Target, an acyl carrier protein from Pseudonocardiaceae: MNAVVVERAGEIKELVCRVLEIEPEKVSDTDLFTDDLGADSMKLIELLANLEIEFDVEIDEDEIERLVNLRGVYDVLSAALDA

Starting nanobody (VHH): QVQLVESGGGLVQPGGSLRLSCAASGFTSDPDYDLTMGWFRQAPGQGLEAVAAISDRDGSLYYADSVKGRFTISRDNSKNTLYLQMNSLRAEDTAVYYCAALFVSPYNPYKFTSYWGQGTLVTVSS

Predicted starting complex, target first:
Amino acid sequence: MNAVVVERAGEIKELVCRVLEIEPEKVSDTDLFTDDLGADSMKLIELLANLEIEFDVEIDEDEIERLVNLRGVYDVLSAALDA
Amino acid sequence: QVQLVESGGGLVQPGGSLRLSCAASGFTSDPDYDLTMGWFRQAPGQGLEAVAAISDRDGSLYYADSVKGRFTISRDNSKNTLYLQMNSLRAEDTAVYYCAALFVSPYNPYKFTSYWGQGTLVTVSS
Repeated sequence: MNAVVVERAGEIKELVCRVLEIEPEKVSDTDLFTDDLGADSMKLIELLANLEIEFDVEIDEDEIERLVNLRGVYDVLSAALDA
Repeated sequence: QVQLVESGGGLVQPGGSLRLSCAASGFTSDPDYDLTMGWFRQAPGQGLEAVAAISDRDGSLYYADSVKGRFTISRDNSKNTLYLQMNSLRAEDTAVYYCAALFVSPYNPYKFTSYWGQGTLVTVSS
């Protein structure tokens, strides 16, 4: 896990929850954004854009499909920052 | 190759109006994806916010709560142009506004491609 992601994990969770309009207290790392938490594709696209802006990264199309839960967000950001 | 070109930004006083345009080209139909077109904005020092969108599939509309009743999104399919009519503008509407084309799989909500314009600056100031 990239050190930036480990250090900023709480901040990343707050960003995800704010964009997707979900309560942080009710979210596990493995709850699915769509099926479990009710996010739609507009919110997922907004999330991708905010992650790329905040961390100054470009997330590959193959990695976008991994943005299914908070664990996926941490893993995808870690891979993009290590690249 | 998809291209999106925004225009219509500028400086306007509070309470004023602007109309943004987004000329779209290079789209190819793909029956495996639904198209949504929309406007996003980024205020100085802030993250990106979805402002308004319109679905090609069923004409469904989205508006952020902050713009409801003041902004109207529309699309002219014959000209492949997306519009945002912005009325009763406020200082907090100051941002770079981006046009986006969003291709989303109806079978996998995590499978999507987005295309973005270069942005047009809207400044609302006295």

The site is mostly helical, with the target's hydrophobic M42, L44, I45, L48, I64, L67 and V68 lying among polar residues such as T34, S41 and E65. The nanobody meets it with CDR3, CDR2 and part of its framework. Numbering is sequential along each chain and follows no antibody scheme. All structures and binding outcomes here come from computation, and none has been measured. Each step alters the parent sequence, meaning the best nanobody so far.

The first step makes Y110G and F112S in CDR3. Y110 hydrogen-bonds to target T34, including its backbone, and lies against L44, E65, L67 and V68, while F112 contacts target L44, I45, L48 and I64. The variant is a far poorer predicted binder. It has no reliable pose, probably because glycine and serine leave bare the hydrophobic surface that the two rings cover.

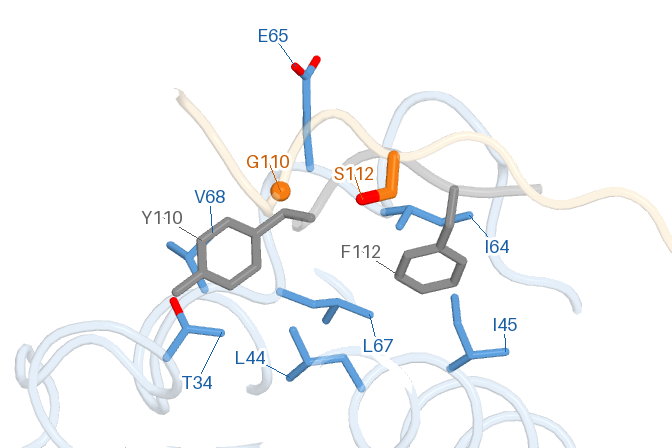
Y110G and F112S beside target T34, L44, I45 and I64, with old side chains gray, new ones orange and target residues blue. Here and below, any dashes link polar atoms that lie close in one sampled model; the description keeps to bonds found in a majority of the models.

Next, T113E replaces a CDR3 threonine that only grazes target E61. This gives a poorer predicted binder. The glutamate finds no lasting partner, binder V104 and F112 lose target S41 and L48 respectively, and binder D65 approaches the like-charged target E21. Extra negative charge may be unwelcome on this acidic target.

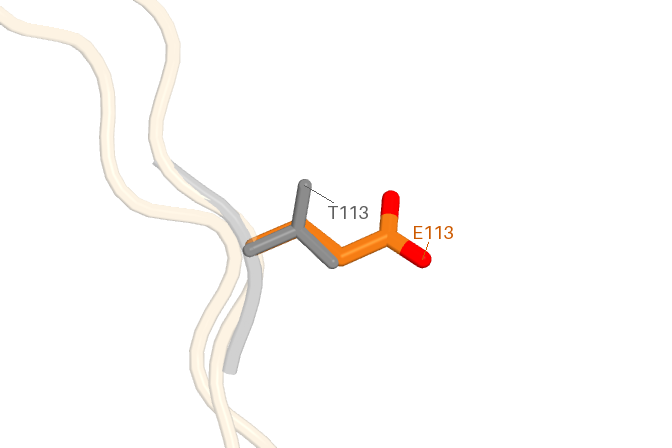
T113E, with the old binder superimposed on the new pose.

F103L changes a CDR3 residue with no persistent target contact. The result is a poorer predicted binder. Leucine makes no such contact either, though binder L48 and Y62 pick up target A49 and K43, and binder D65 again nears target E21. The effect may be indirect, through the shape of the loop.

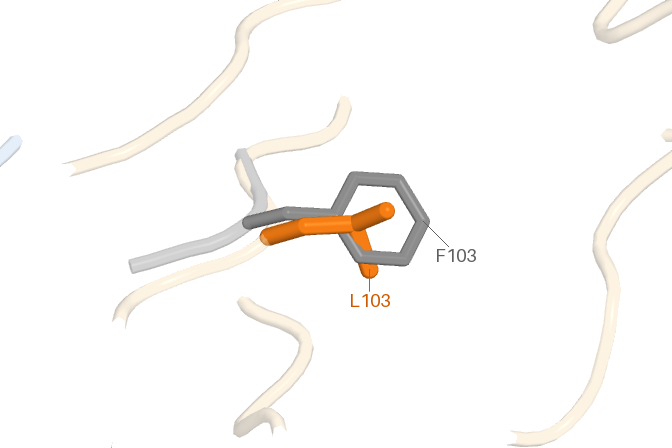
F103L, with the old binder superimposed on the new pose.

S29F, at a CDR1 position off the interface, is paired with Y110G, which removes the ring lying between target T34 and V68. Together they make a much poorer predicted binder. F29 stays off the target, G110 merely brushes it, and F112 loses target L48. The missing tyrosine is the likelier cause, although the two substitutions are not separated.

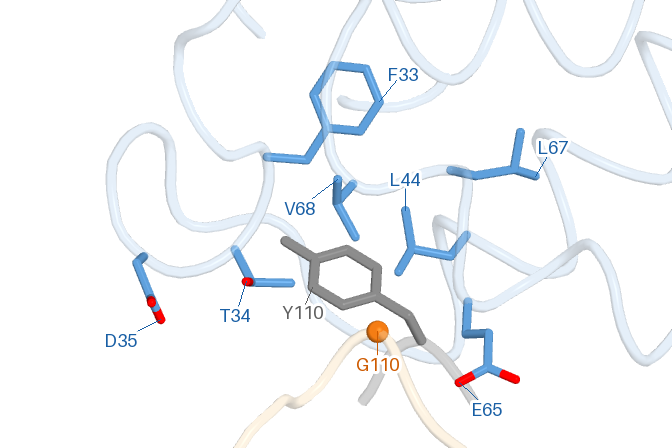
Y110G among target T34, L44, E65, L67 and V68.

F103Y adds a hydroxyl to the CDR3 ring that has no regular partner on the target. This is a better predicted binder and becomes the parent sequence. Y103 still does not engage the target, but neighboring L102 now reaches target M42. Given the leucine result, an aromatic ring here may help organize CDR3, though the contacts do not explain the hydroxyl's benefit.

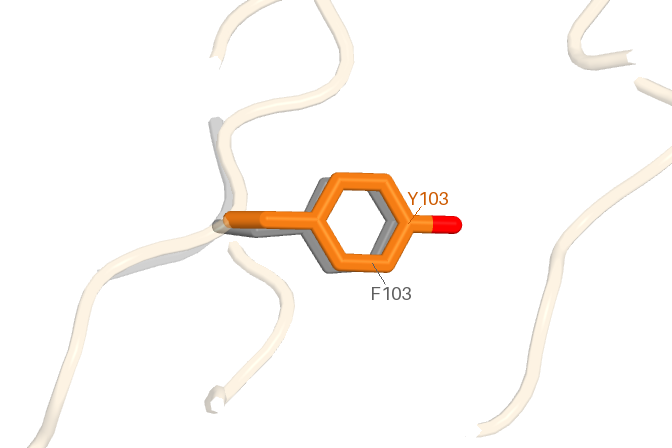
The F103Y substitution in the binder.

The next step combines Y62I, at a CDR2 residue skimming target M42 and K43, with Y110Q and F112M, which replace both rings over target L44. The combination is a far poorer predicted binder. I62 meets target D40. Q110 hydrogen-bonds to the backbone of target L67 but gives up T34, and M112 touches target S41, I45 and I64 but not L44 or L48. Flexible chains seem to fill this surface less well than the original rings.

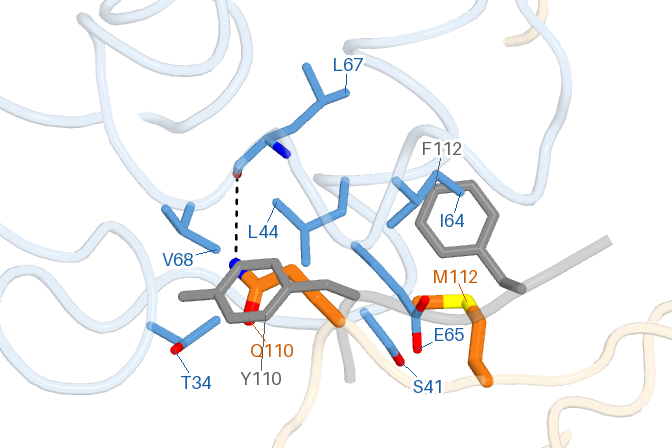
Y110Q and F112M with target T34, S41, L44, I64 and L67.

Y110W and F112W enlarge those same rings, while K111I replaces a lysine resting on target E65. A far poorer predicted binder results, with no dependable placement on the target. Tryptophan may be too bulky here, but any of the three substitutions could contribute.

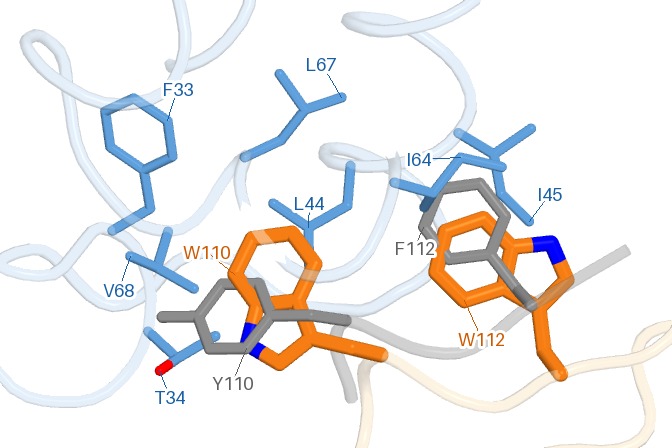
Y110W and F112W near target F33, T34, L44, I45 and I64.

P109W and Y110V alter the two CDR3 residues that sit against target T34. This variant, too, is a much poorer predicted binder, and its pose is uncertain. Valine cannot supply tyrosine's reach or side-chain hydrogen bonds, and losing the proline may loosen the loop.

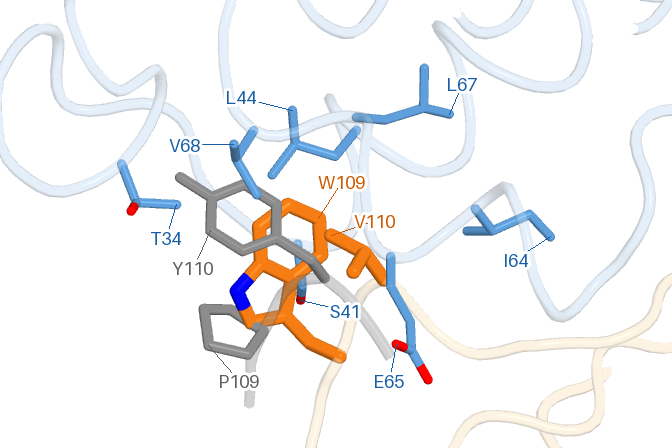
P109W and Y110V with target T34, S41, L44 and E65.

N108Y and K111Y change two neighbors of target E65, an asparagine that hydrogen-bonds to it and a lysine that leans on it. The pair yields a far poorer predicted binder. Y108 only grazes target E65 and V68, while Y111 both contacts and hydrogen-bonds to E65. These contacts hardly explain so large a drop; losing a positive charge beside an acidic surface may matter.

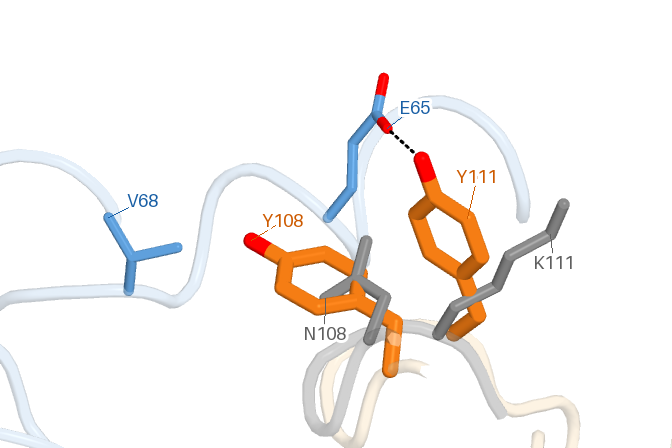
N108Y and K111Y beside target E65 and V68.

Then come T36L and M37L in CDR1, with L102A in CDR3. T36 lightly touches target M42, M37 has no stable contact, and L102 rests on target M42 and I45. The variant is a better predicted binder, so all three enter the parent sequence. A102 keeps target I45, L36 brushes M42 and I45, and L37 stays clear. Framework F40 and W116 gain target E46 and A49, though binder N108 loses its hydrogen bond. A smaller residue at 102 might let the framework settle closer, but no substitution is tested alone.

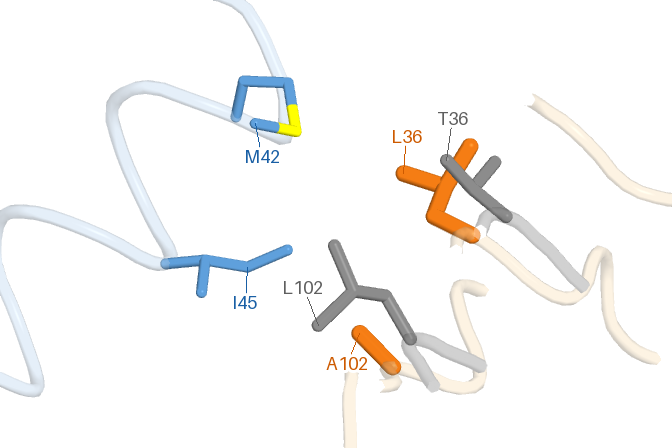
T36L and L102A beside target M42 and I45.

P109G removes the proline against target T34, and F112E replaces the ring on target L44, I45, L48 and I64. The outcome is a far poorer predicted binder with no convincing pose. Burying a carboxylate among hydrophobic side chains should be costly, and glycine may add unwanted flexibility.

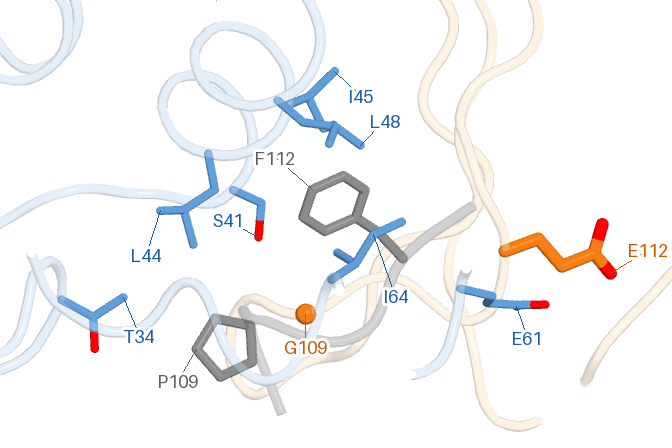
P109G and F112E superimposed on the earlier pose, with target T34, L44, I45, L48 and I64.

V104I and P106I, both in CDR3, change a valine touching target S41 and a proline without a regular contact. They produce a better predicted binder, and both are carried forward. I104 stays on target S41, I106 remains off the target, and binder L36 now sits firmly against target M42. A subtle reshaping of the loop is plausible, and either substitution could be responsible.

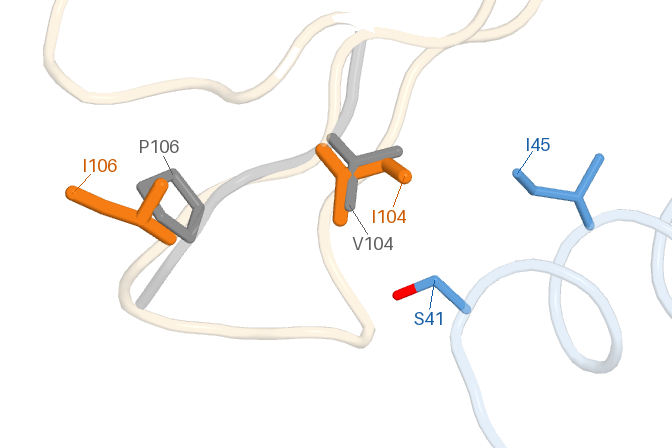
V104I and P106I with target S41 and I45.

R57L and S60N change two CDR2 residues that make no sustained contact with the target. The variant is a comparable predicted binder, and the parent sequence stays. Neither new side chain engages the target, which probably explains the indifference.

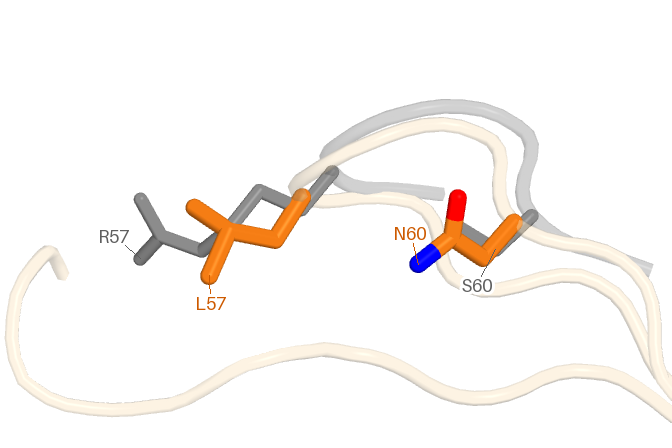
The R57L and S60N substitutions in the binder.

L36Y and Y62L replace two residues now resting on target M42, while F112I replaces the ring on the target's hydrophobic patch. This is a far poorer predicted binder. L62 keeps target M42, but Y36 loses it, and I112 retains only target I45. The lost packing points to position 112, position 36 or both.

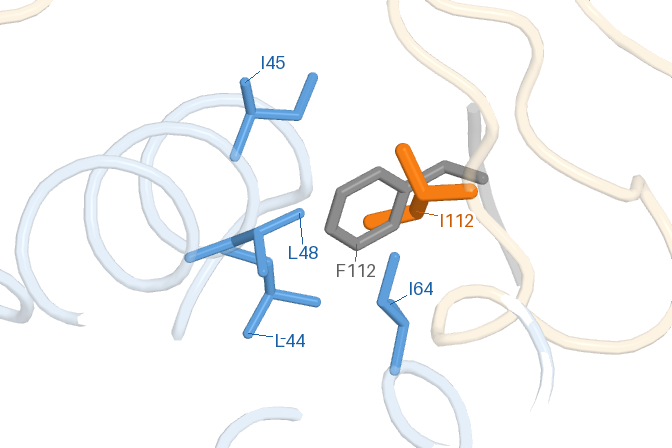
F112I against target L44, I45, L48 and I64.

Y62L is then made alone, exchanging the tyrosine on target M42. As a predicted binder it is about equal to the parent sequence, which is retained. L62 holds target M42, and binder A50 gains contact with M42 and E46, while binder L36 and P109 lose their partners. Leucine is thus tolerated here, suggesting that the preceding drop involves L36Y or F112I.

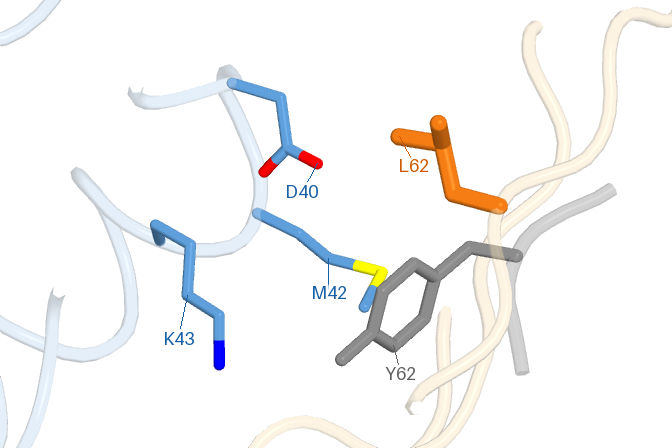
Y62L near target D40, M42 and K43.

Y110G and F112S return on the current parent sequence, removing the rings that span the target from T34 to I64. Once more the result is a far poorer predicted binder. G110 only skims target L44 and I64, and S112 does the same at I45, L48 and I64. The accumulated substitutions apparently cannot make up for this pair.

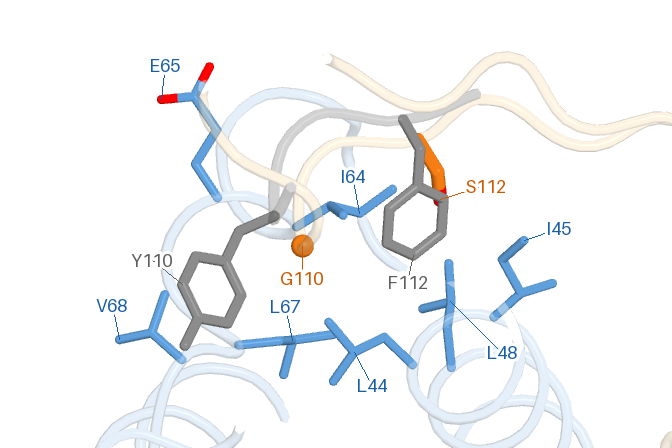
Y110G and F112S with target L44, I45, L48, I64 and V68.

The best design overall carries T36L, M37L, L102A, F103Y, V104I and P106I. It is a far better predicted binder than the start, with a confidently modelled interface.

Its sequence: QVQLVESGGGLVQPGGSLRLSCAASGFTSDPDYDLLLGWFRQAPGQGLEAVAAISDRDGSLYYADSVKGRFTISRDNSKNTLYLQMNSLRAEDTAVYYCAAAYISIYNPYKFTSYWGQGTLVTVSS

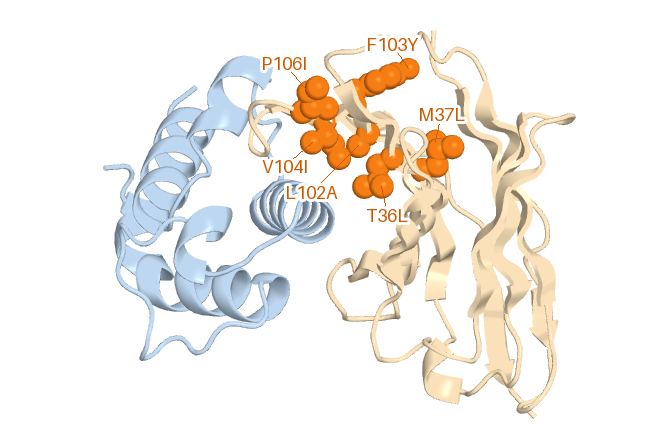
The whole final complex, with the target pale blue, the binder pale orange and side chains that differ from the start as orange spheres.

For this target, the predictions favor a binder built around two CDR3 rings: tyrosine at 110, hydrogen-bonding to target T34 while covering L44, L67 and V68, and phenylalanine at 112, on target L44, I45, L48 and I64. Beside them, binder P109 meets target T34, and a branched aliphatic residue at 104 meets target S41. Binder L36, F40, A53 and Y62 give target M42 a largely hydrophobic surround, with leucine also acceptable at 62. Binder F40, W116 and the small A102 cover target I45, and framework L48 and A50 add backbone hydrogen bonds with target N50 and E46. Away from direct contact, binder position 103 prefers tyrosine to phenylalanine, and either to leucine. The predictions disfavor glutamate at 113, paired tyrosines at 108 and 111, and every tested combination that replaces Y110 or F112, whether with something smaller, bulkier or charged.